Redesigning a helical minibinder against an archaeal Gar1 protein, one step at a time

The target is Gar1, a protein of the H/ACA RNA-protein complex, from an unclassified member of Candidatus Bathyarchaeota. Gar1 belongs to the machinery that converts selected uridines in RNA to pseudouridine, and the chain used here may be only one domain of it. The binder is a 94-residue helical minibinder. Its structures, and the verdict on whether each change helped, hurt or did nothing to binding, all came from computation, not from experiment.

Target sequence: MRRIGKVLHVTKAGDIVVRSGSGPPPRIGDKVFGPDLEEVGIISDVFGPVSSPYLAVRPLVDDPSRLVGKVLYVRRGRRWRRG

Starting design: SALYRRLLAEAEREVKEKLVEVLANNQEELERMARFFRDTENGRRALAALEGREVSEEERKALVRKYLWPEFRREFASGEPMQSRALQRARAAQ

Predicted complex (target, then binder):
Amino acid sequence: MRRIGKVLHVTKAGDIVVRSGSGPPPRIGDKVFGPDLEEVGIISDVFGPVSSPYLAVRPLVDDPSRLVGKVLYVRRGRRWRRG
Amino acid sequence: SALYRRLLAEAEREVKEKLVEVLANNQEELERMARFFRDTENGRRALAALEGREVSEEERKALVRKYLWPEFRREFASGEPMQSRALQRARAAQ
């Protein structure tokens, strides 16, 4: 599991917003996991400055606001190992 | 093309409103982003408006629209590969 960043807030549309950490951002459609490594959503958008993007996560849990302030994770992608 | 310009305008509006919401909701994040643009006149004006005080959500929205969105828009207009879903759709139609 790779850390993608901390949840900043939940939008009016119901999406979880994460400030992306350093390194390449995840791709739209990637599964997102919570602190207990449970699946909590999928990446629905990547927006903002290229060097400091924000991530939108479409929640798959009933109360996404409980994740505010928590760190989220993605799986390490297999395409990173093509070589 | 007219389709490309329409999709680009839609992408711009969508990204703008997402950024306004994110930055208006969290003053620490607004301050961080203003410092990100501190070498510009708009970034400096945003920092001066915030100057060690907490402002209302409405004031934060106004600051983002007035001072930070022009800087984000410059990056958007430069052709930097922003990953917005709407922008990706507009580029695919080009």

In its modelled pose, the starting design lays its first two helices across strands of the target, while a loop and the start of its last helix cover one edge. On helix 1, the binder's Leu19 and Val22 rest against the target's Phe47 and Tyr54, and Lys18 forms a salt bridge with the target's Asp45. On helix 2, Glu29 pairs with the target's Arg19 and hydrogen-bonds to Tyr54. Nearby, Met33 sits against Pro49 and Tyr54. Farther along, the binder's Glu75, Met82, Gln83 and Ser84 line the target stretch from Val46 to Val50. Each step below tried one or two edits on the running best, which at the outset was this design.

The first step paired E75Q with Q83N, both in binder loops. The pair ranked level with the starting design, which stayed the running best. Glu75 had lain against the target's Pro49 and hydrogen-bonded to the backbone of Val50; Gln75 only grazed that area. Gln83 had rested on Val46, and the shorter Asn83 made just glancing contact there. Thinner contacts with no change in rank suggest that neither side chain was contributing much to predicted binding.

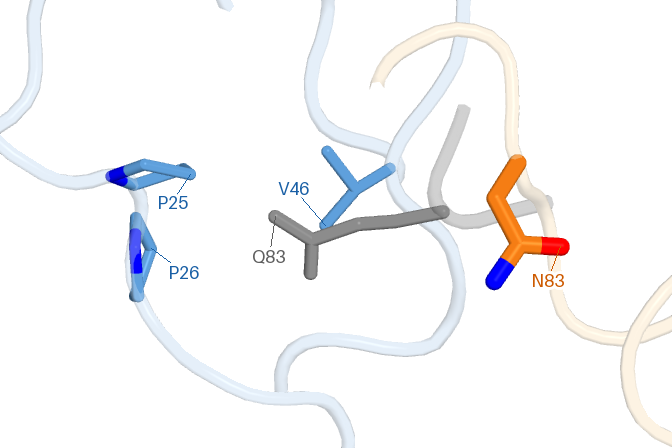
Close-up of Q83N with the target's Pro25, Pro26 and Val46; the old side chain is gray, the new one orange and the target's residues blue. Here and below, any dashes link polar atoms that lie close in one sampled model; only those that persist from model to model count as bonds in the text.

Next came M33R, a single edit on helix 2. It ranked higher than the running best and was carried forward. Met33 had offered a greasy surface to the target's Pro49 and Tyr54. Arg33 kept the contact with Tyr54 and added hydrogen bonds to Tyr54, to Ser52 and to Ser52's backbone. A likely reason is that a long polar side chain can use the hydrogen-bonding groups here, which methionine cannot. Elsewhere, Phe36 and Glu75 let go of Pro49, while Asn26 gained a hydrogen bond to the backbone of Leu8.

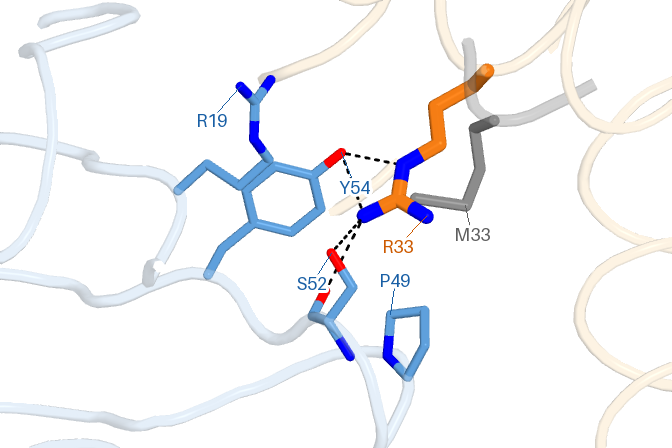
Close-up of M33R with the target's Arg19, Pro49, Ser52 and Tyr54.

L23R and F76W were then tried together, on helix 1 and in a loop. This pair ranked far lower, so neither edit was kept. Leu23 had only brushed the target's Tyr54, and Arg23 made no lasting contact at all; position 76 touched nothing before or after. Losses appeared nearby instead: Asn26 and Glu29 both gave up contacts with Leu8, and Arg32 came away from Arg19. The contacts do not show which edit was responsible.

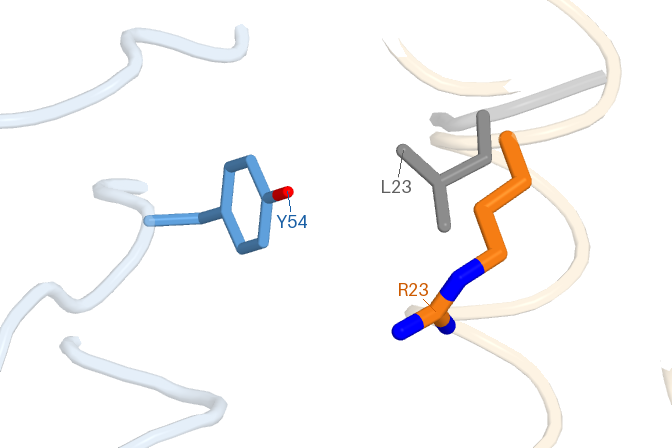
Close-up of L23R with the target's Tyr54.

The following step returned to position 33 with R33L, again a single edit. It ranked lower, and Arg33 stayed. Leu33 settled against the target's Pro49 but gave up every hydrogen bond to Ser52 and Tyr54. Since leucine has no polar group to offer, the drop fits the idea that this spot rewards hydrogen bonding over grease.

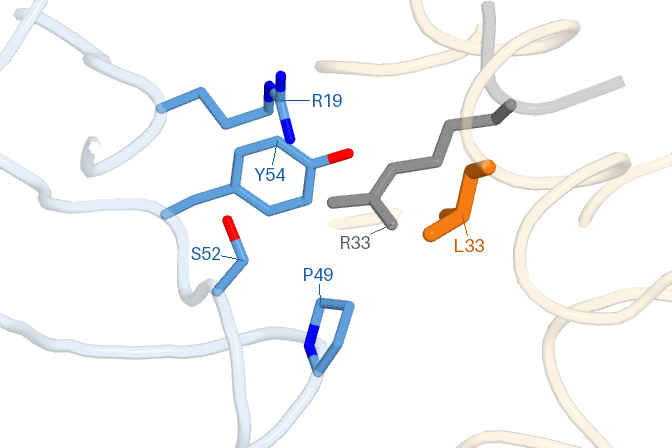
Close-up of R33L with the target's Arg19, Pro49, Ser52 and Tyr54.

E29T on helix 2 was combined with F76H in the loop. Together they ranked far lower and were dropped. Glu29 had held the target's Arg19 in a salt bridge while also touching Leu8 and Tyr54; Thr29 kept none of that and leaned on His9. His76 did pick up a hydrogen bond to Arg19 and a contact with Pro49, but the whole binder shifted on the target. Threonine's lack of charge is a plausible part of the problem, though the shift and the second edit blur the picture.

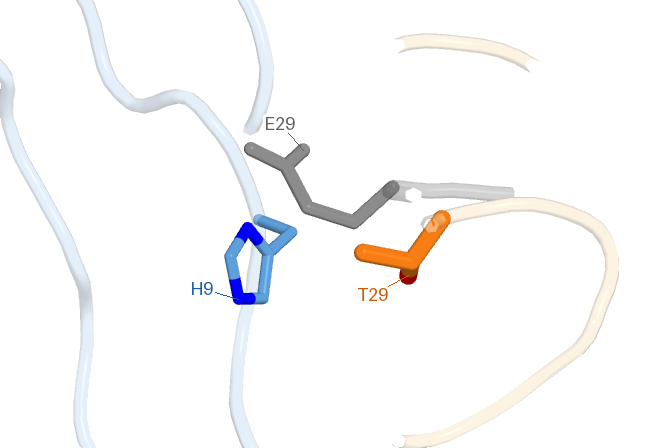
Close-up of E29T with the target's His9, the old binder laid onto the new pose.

In the next step, R32K and R33Q changed two neighbors on helix 2. The double edit ranked lower than the running best, which was left unchanged. Arg32 had lain along the target's Arg19 despite their matching charges, and Lys32 lost that contact. Gln33 kept a hydrogen bond to Tyr54 but none to Ser52. Glutamine is polar but shorter than arginine, which may be why it held only part of the network; how much Lys32 added to the loss is unknown.

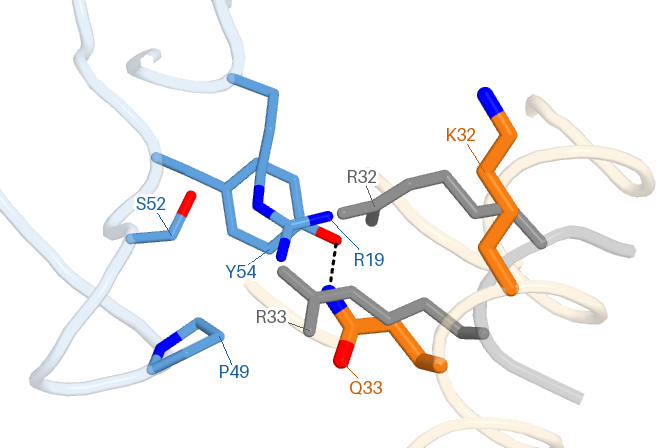
Close-up of R33Q and R32K with the target's Arg19, Pro49, Ser52 and Tyr54.

K18E on helix 1 was tested alongside E57Y on helix 4. The result ranked lower, and both edits were set aside. Lys18 had formed a salt bridge with the target's Asp45, whereas Glu18 placed a second negative charge beside it, though still resting on Phe47. Tyr57 lost the light touch that Glu57 had made on Lys12. Repulsion between the two acids is the likeliest culprit, but the edits were not separated.

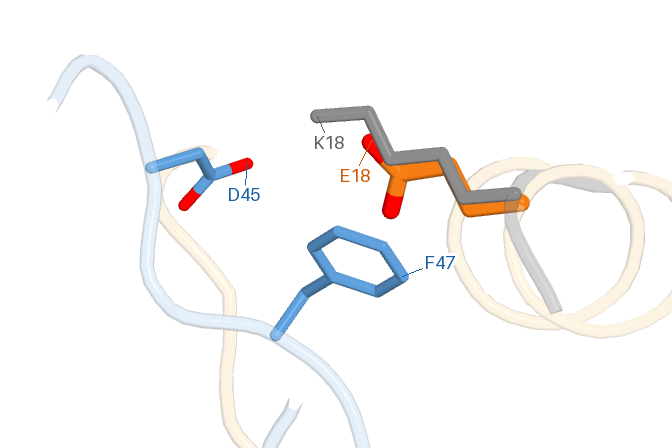
Close-up of K18E with the target's Asp45 and Phe47.

Then V22M and E29Y went in together, on helices 1 and 2. They ranked far lower, and the running best held. Val22 had nestled among the target's Val17, Phe47 and Tyr54, and Glu29 had carried the salt bridge to Arg19. With both replaced, the prediction no longer placed the binder reliably, so there are no new contacts to interpret. Tyrosine cannot supply the negative charge that faced Arg19, but the methionine may matter too.

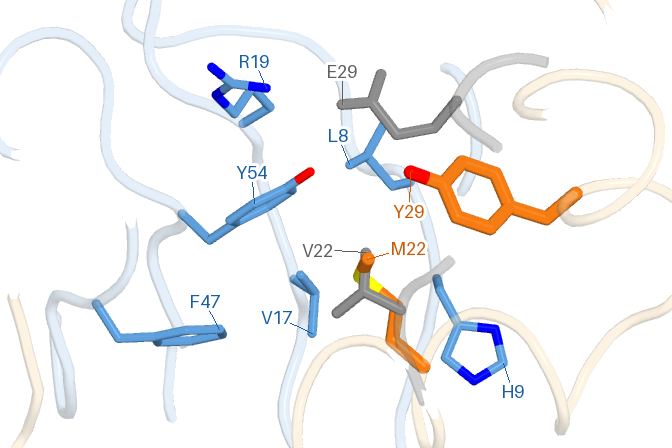
Close-up of V22M and E29Y with the target's Leu8, His9, Val17, Arg19, Phe47 and Tyr54.

E29L tested position 29 on its own. It, too, ranked far lower, and Glu29 remained. Once again the modelled placement was too uncertain to read contacts from. What can be said is that leucine removes the charge that paired with the target's Arg19 and the hydrogen bond to Tyr54, and this time no second edit shares the blame.

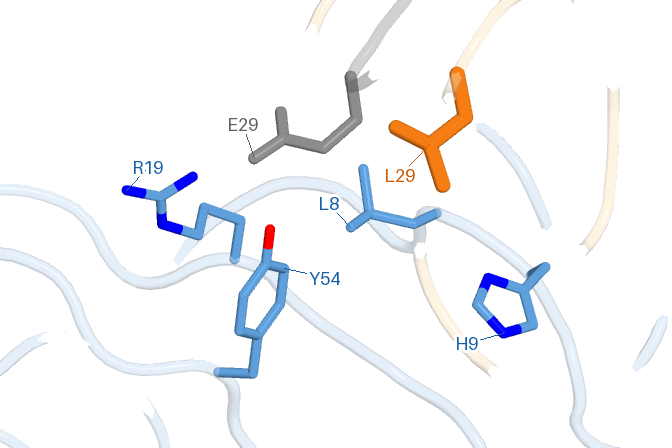
Close-up of E29L with the target's Leu8, His9, Arg19 and Tyr54.

Two leucines on helix 1 were trimmed next, by L19V and L23A. The pair ranked far lower and was not kept. Leu19 had touched both Phe47 and Tyr54 of the target, while the smaller Val19 reached only Tyr54. Ala23 lost Leu23's faint contact with Tyr54. Hydrogen bonds from Glu21, Asn26 and Arg33 also disappeared. Less greasy surface against the aromatic residues may explain part of the drop, without saying which edit cost more.

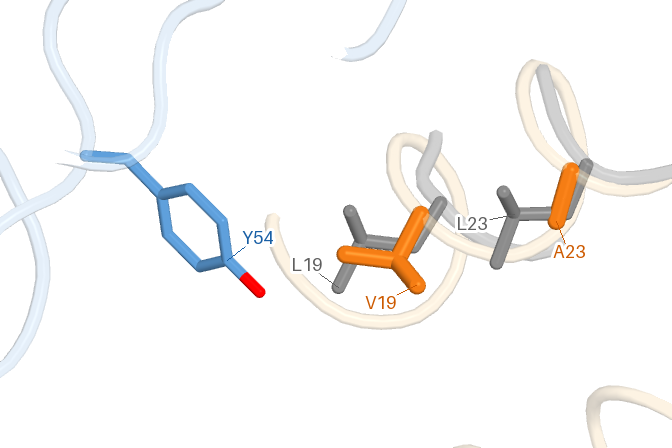
Close-up of L19V and L23A with the target's Tyr54, the old binder laid onto the new pose.

V15L and E21D, both on helix 1, followed. This combination ranked higher and became the running best, so both edits were carried forward. Val15 had merely skimmed the target's Gly48; Leu15 rested on Phe47. Glu21 had hydrogen-bonded to His9 and to the backbone of Lys12, with further contact on Thr11, and the shorter Asp21 kept only the His9 hydrogen bond. The gain may come from the larger greasy side chain meeting an aromatic one, but the two edits were never tested apart.

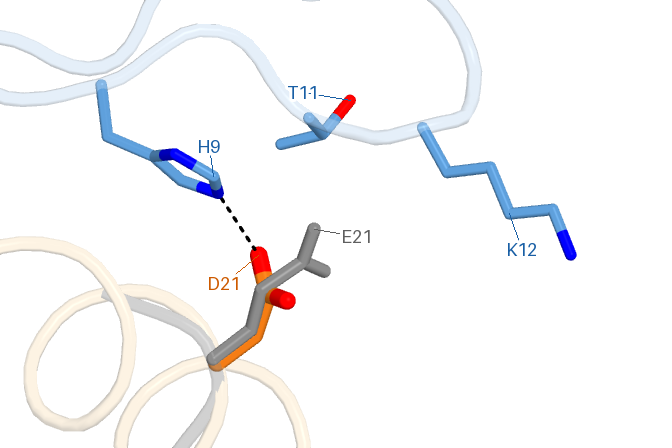
Close-up of E21D with the target's His9, Thr11 and Lys12.

L15F and L19I then reshaped the same greasy patch. They ranked lower, leaving Leu15 and Leu19 in place. Phe15 still lay on the target's Phe47 and added Gly48, and Ile19 touched Phe47 and Tyr54 just as Leu19 had. The contacts therefore do not explain the drop. Shape could matter here, but that is a guess.

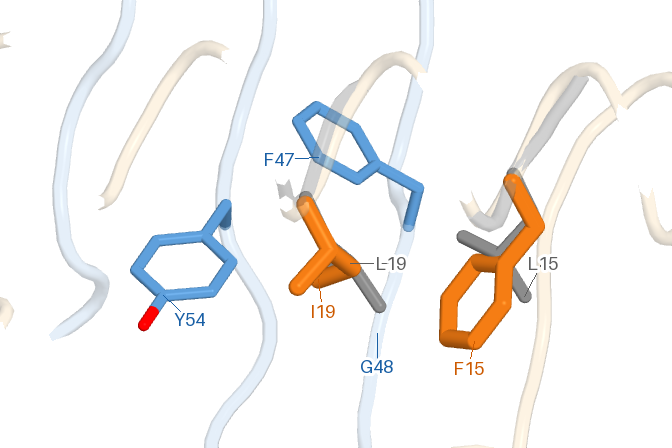
Close-up of L19I and L15F with the target's Phe47, Gly48 and Tyr54.

E29Q was a finer probe of position 29, swapping glutamate for its neutral near-twin. It ranked far lower and was rejected. Gln29 still hydrogen-bonded to the target's Arg19 and touched Leu8, but the salt bridge was gone, along with the contacts to Tyr54. Asn26 also lost its hold on Leu8. Because the two side chains are so close in size, the missing negative charge is the natural suspect.

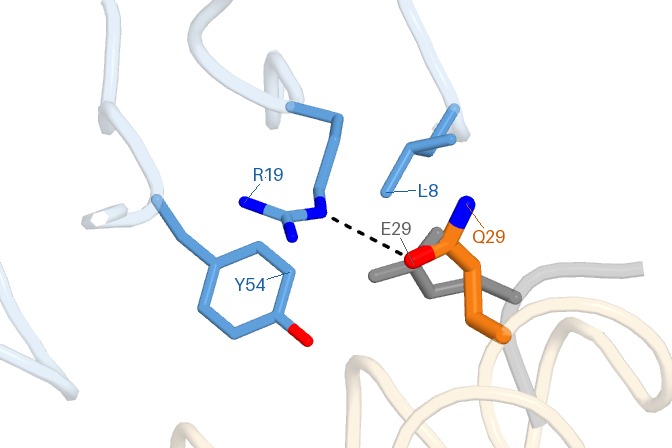
Close-up of E29Q with the target's Leu8, Arg19 and Tyr54.

L15R was joined by N25A, both on helix 1. The outcome was a far lower rank, and neither edit survived. Leu15 had rested on the target's Phe47, but Arg15 found no stable partner. Ala25 still lay against His9, as Asn25 had. Leu19 also lost Phe47, and Asp21 lost its hydrogen bond to His9. A charged side chain is a poor match for a greasy contact, which may account for much of this, though Ala25 cannot be cleared.

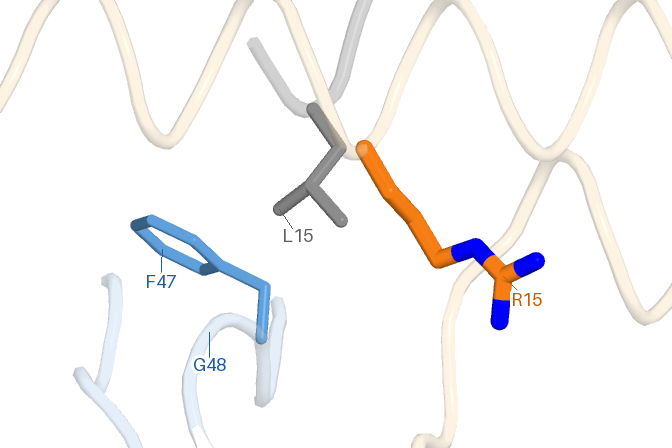
Close-up of L15R with the target's Phe47 and Gly48.

R32E on helix 2 and Q83W in the loop made up the next step. They ranked lower, so Arg32 and Gln83 stayed. On paper both gained something: Glu32 formed a salt bridge with the target's Arg19, where Arg32 had set like charges side by side, and Trp83 reached Pro25 and Pro53 while giving up Phe47. Against that, Asn26 lost Leu8 and Ser84 lost Phe47. The contacts offer no clear reason for the lower rank.

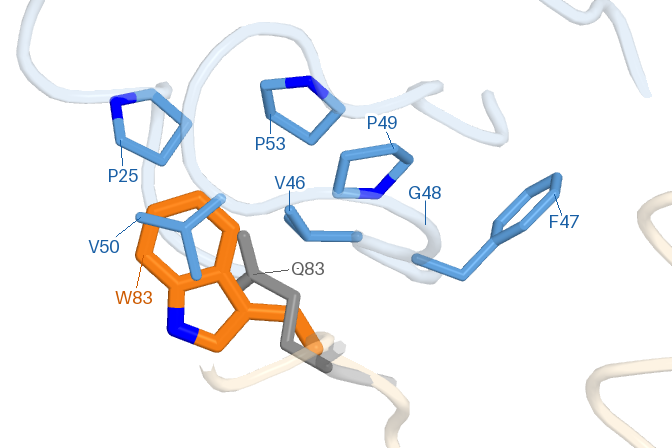
Close-up of Q83W with the target's Pro25, Val46, Phe47, Gly48, Pro49, Val50 and Pro53.

K18R on helix 1 was paired with F76T in the loop. The pair ranked higher, and both edits joined the running best. Arg18 kept the salt bridge to the target's Asp45 and the contact with Phe47, and lay more fully against Asp45. Position 76 touched nothing with either residue. Arginine's larger charged group may suit an acid beside an aromatic ring, though a contribution from Thr76 cannot be excluded.

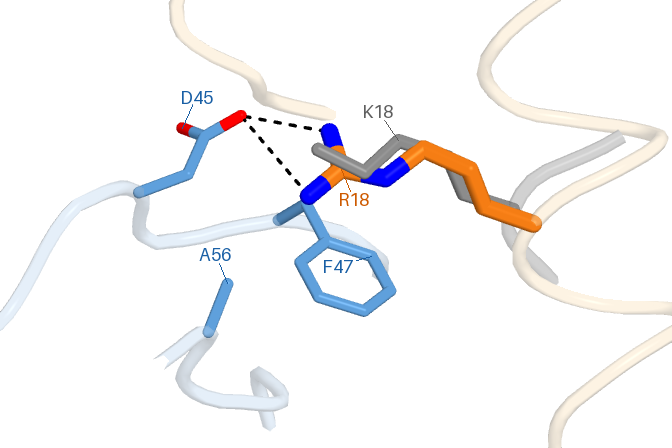
Close-up of K18R with the target's Asp45, Phe47 and Ala56.

E29D shortened the key acid on helix 2, while M82W enlarged a loop residue. The two ranked far lower and were discarded. Asp29 kept both the salt bridge to the target's Arg19 and the hydrogen bond to Tyr54, but no longer reached Leu8. Trp82 touched Gly48 and Pro49, exactly as Met82 had. Aspartate's shorter reach may be a factor; the tryptophan is an equally open question.

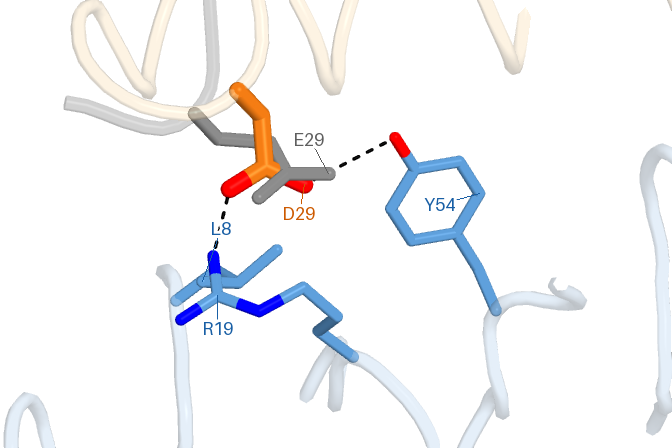
Close-up of E29D with the target's Leu8, Arg19 and Tyr54.

E29R reversed the charge at position 29, with no other edit. It ranked lower, and the running best stood. Arg29 still touched the target's Leu8 but lost the salt bridge to Arg19 and every contact with Tyr54, and Asn26 let go of Leu8 as well. Two positive charges cannot form the pairing that glutamate made, which fits the drop.

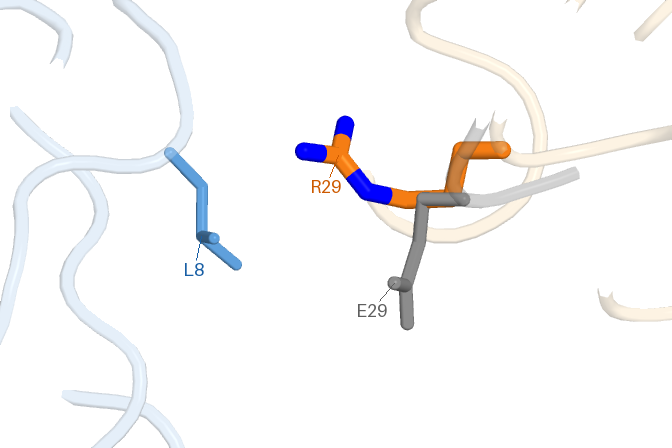
Close-up of E29R with the target's Leu8, the old binder laid onto the new pose.

That was the last step, so the overall best is the design carrying M33R, V15L, E21D, K18R and F76T. It ranked far higher than the starting design, and its modelled interface is a confident one. Whether it binds in reality is unknown.

Final design: SALYRRLLAEAERELKERLVDVLANNQEELERRARFFRDTENGRRALAALEGREVSEEERKALVRKYLWPEFRRETASGEPMQSRALQRARAAQ

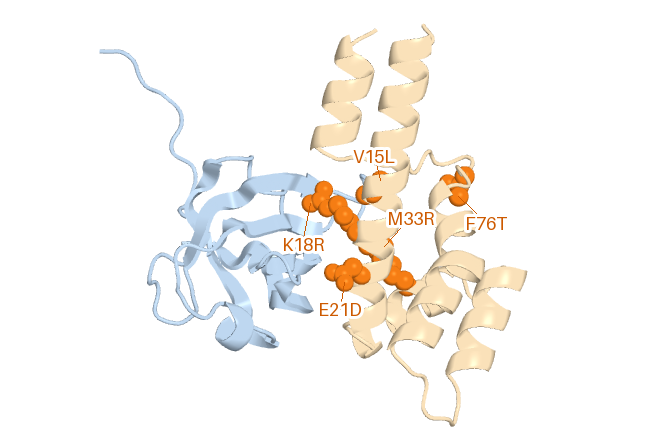
The whole final complex, with the target in pale blue, the binder in pale orange and the side chains that differ from the start as orange spheres.

What do the predictions favor against this target? Most clearly, a glutamate at binder position 29, facing the target's Arg19, Tyr54 and Leu8. Leucine, glutamine and arginine each ranked lower there as lone edits, and threonine, tyrosine and aspartate did so in company. Negative charge seems necessary, and the aspartate result hints that length matters too.

Position 33 favors arginine, which can hydrogen-bond to the target's Ser52 and Tyr54. Methionine and leucine both ranked below it in single-edit comparisons, and glutamine did so alongside another change. Position 18 wants a positive charge facing the target's Asp45, with arginine perhaps better than lysine, and an acid there is best avoided.

The target's Phe47 and Tyr54 call for greasy side chains from helix 1. Leucine at 15 and 19 is the safest choice: valine, phenylalanine, isoleucine and arginine all appeared at one or other of these positions in lower-ranked designs or, for Val15, in the design that was overtaken, though always with a second edit. Keeping Val22 and Leu23 is prudent on similar, equally tangled evidence. Aspartate at 21 came in with a gain it cannot claim alone.

The loop around 75 and 83 tolerated small polar swaps, so it looks a less promising place to seek improvement, and bulky tryptophan at 82 or 83 never appeared in a design that ranked higher. The broad advice is to match the target's charges at Arg19 and Asp45, keep grease on Phe47, and treat a new contact as a hint, not a guarantee: several edits gained contacts and still ranked lower.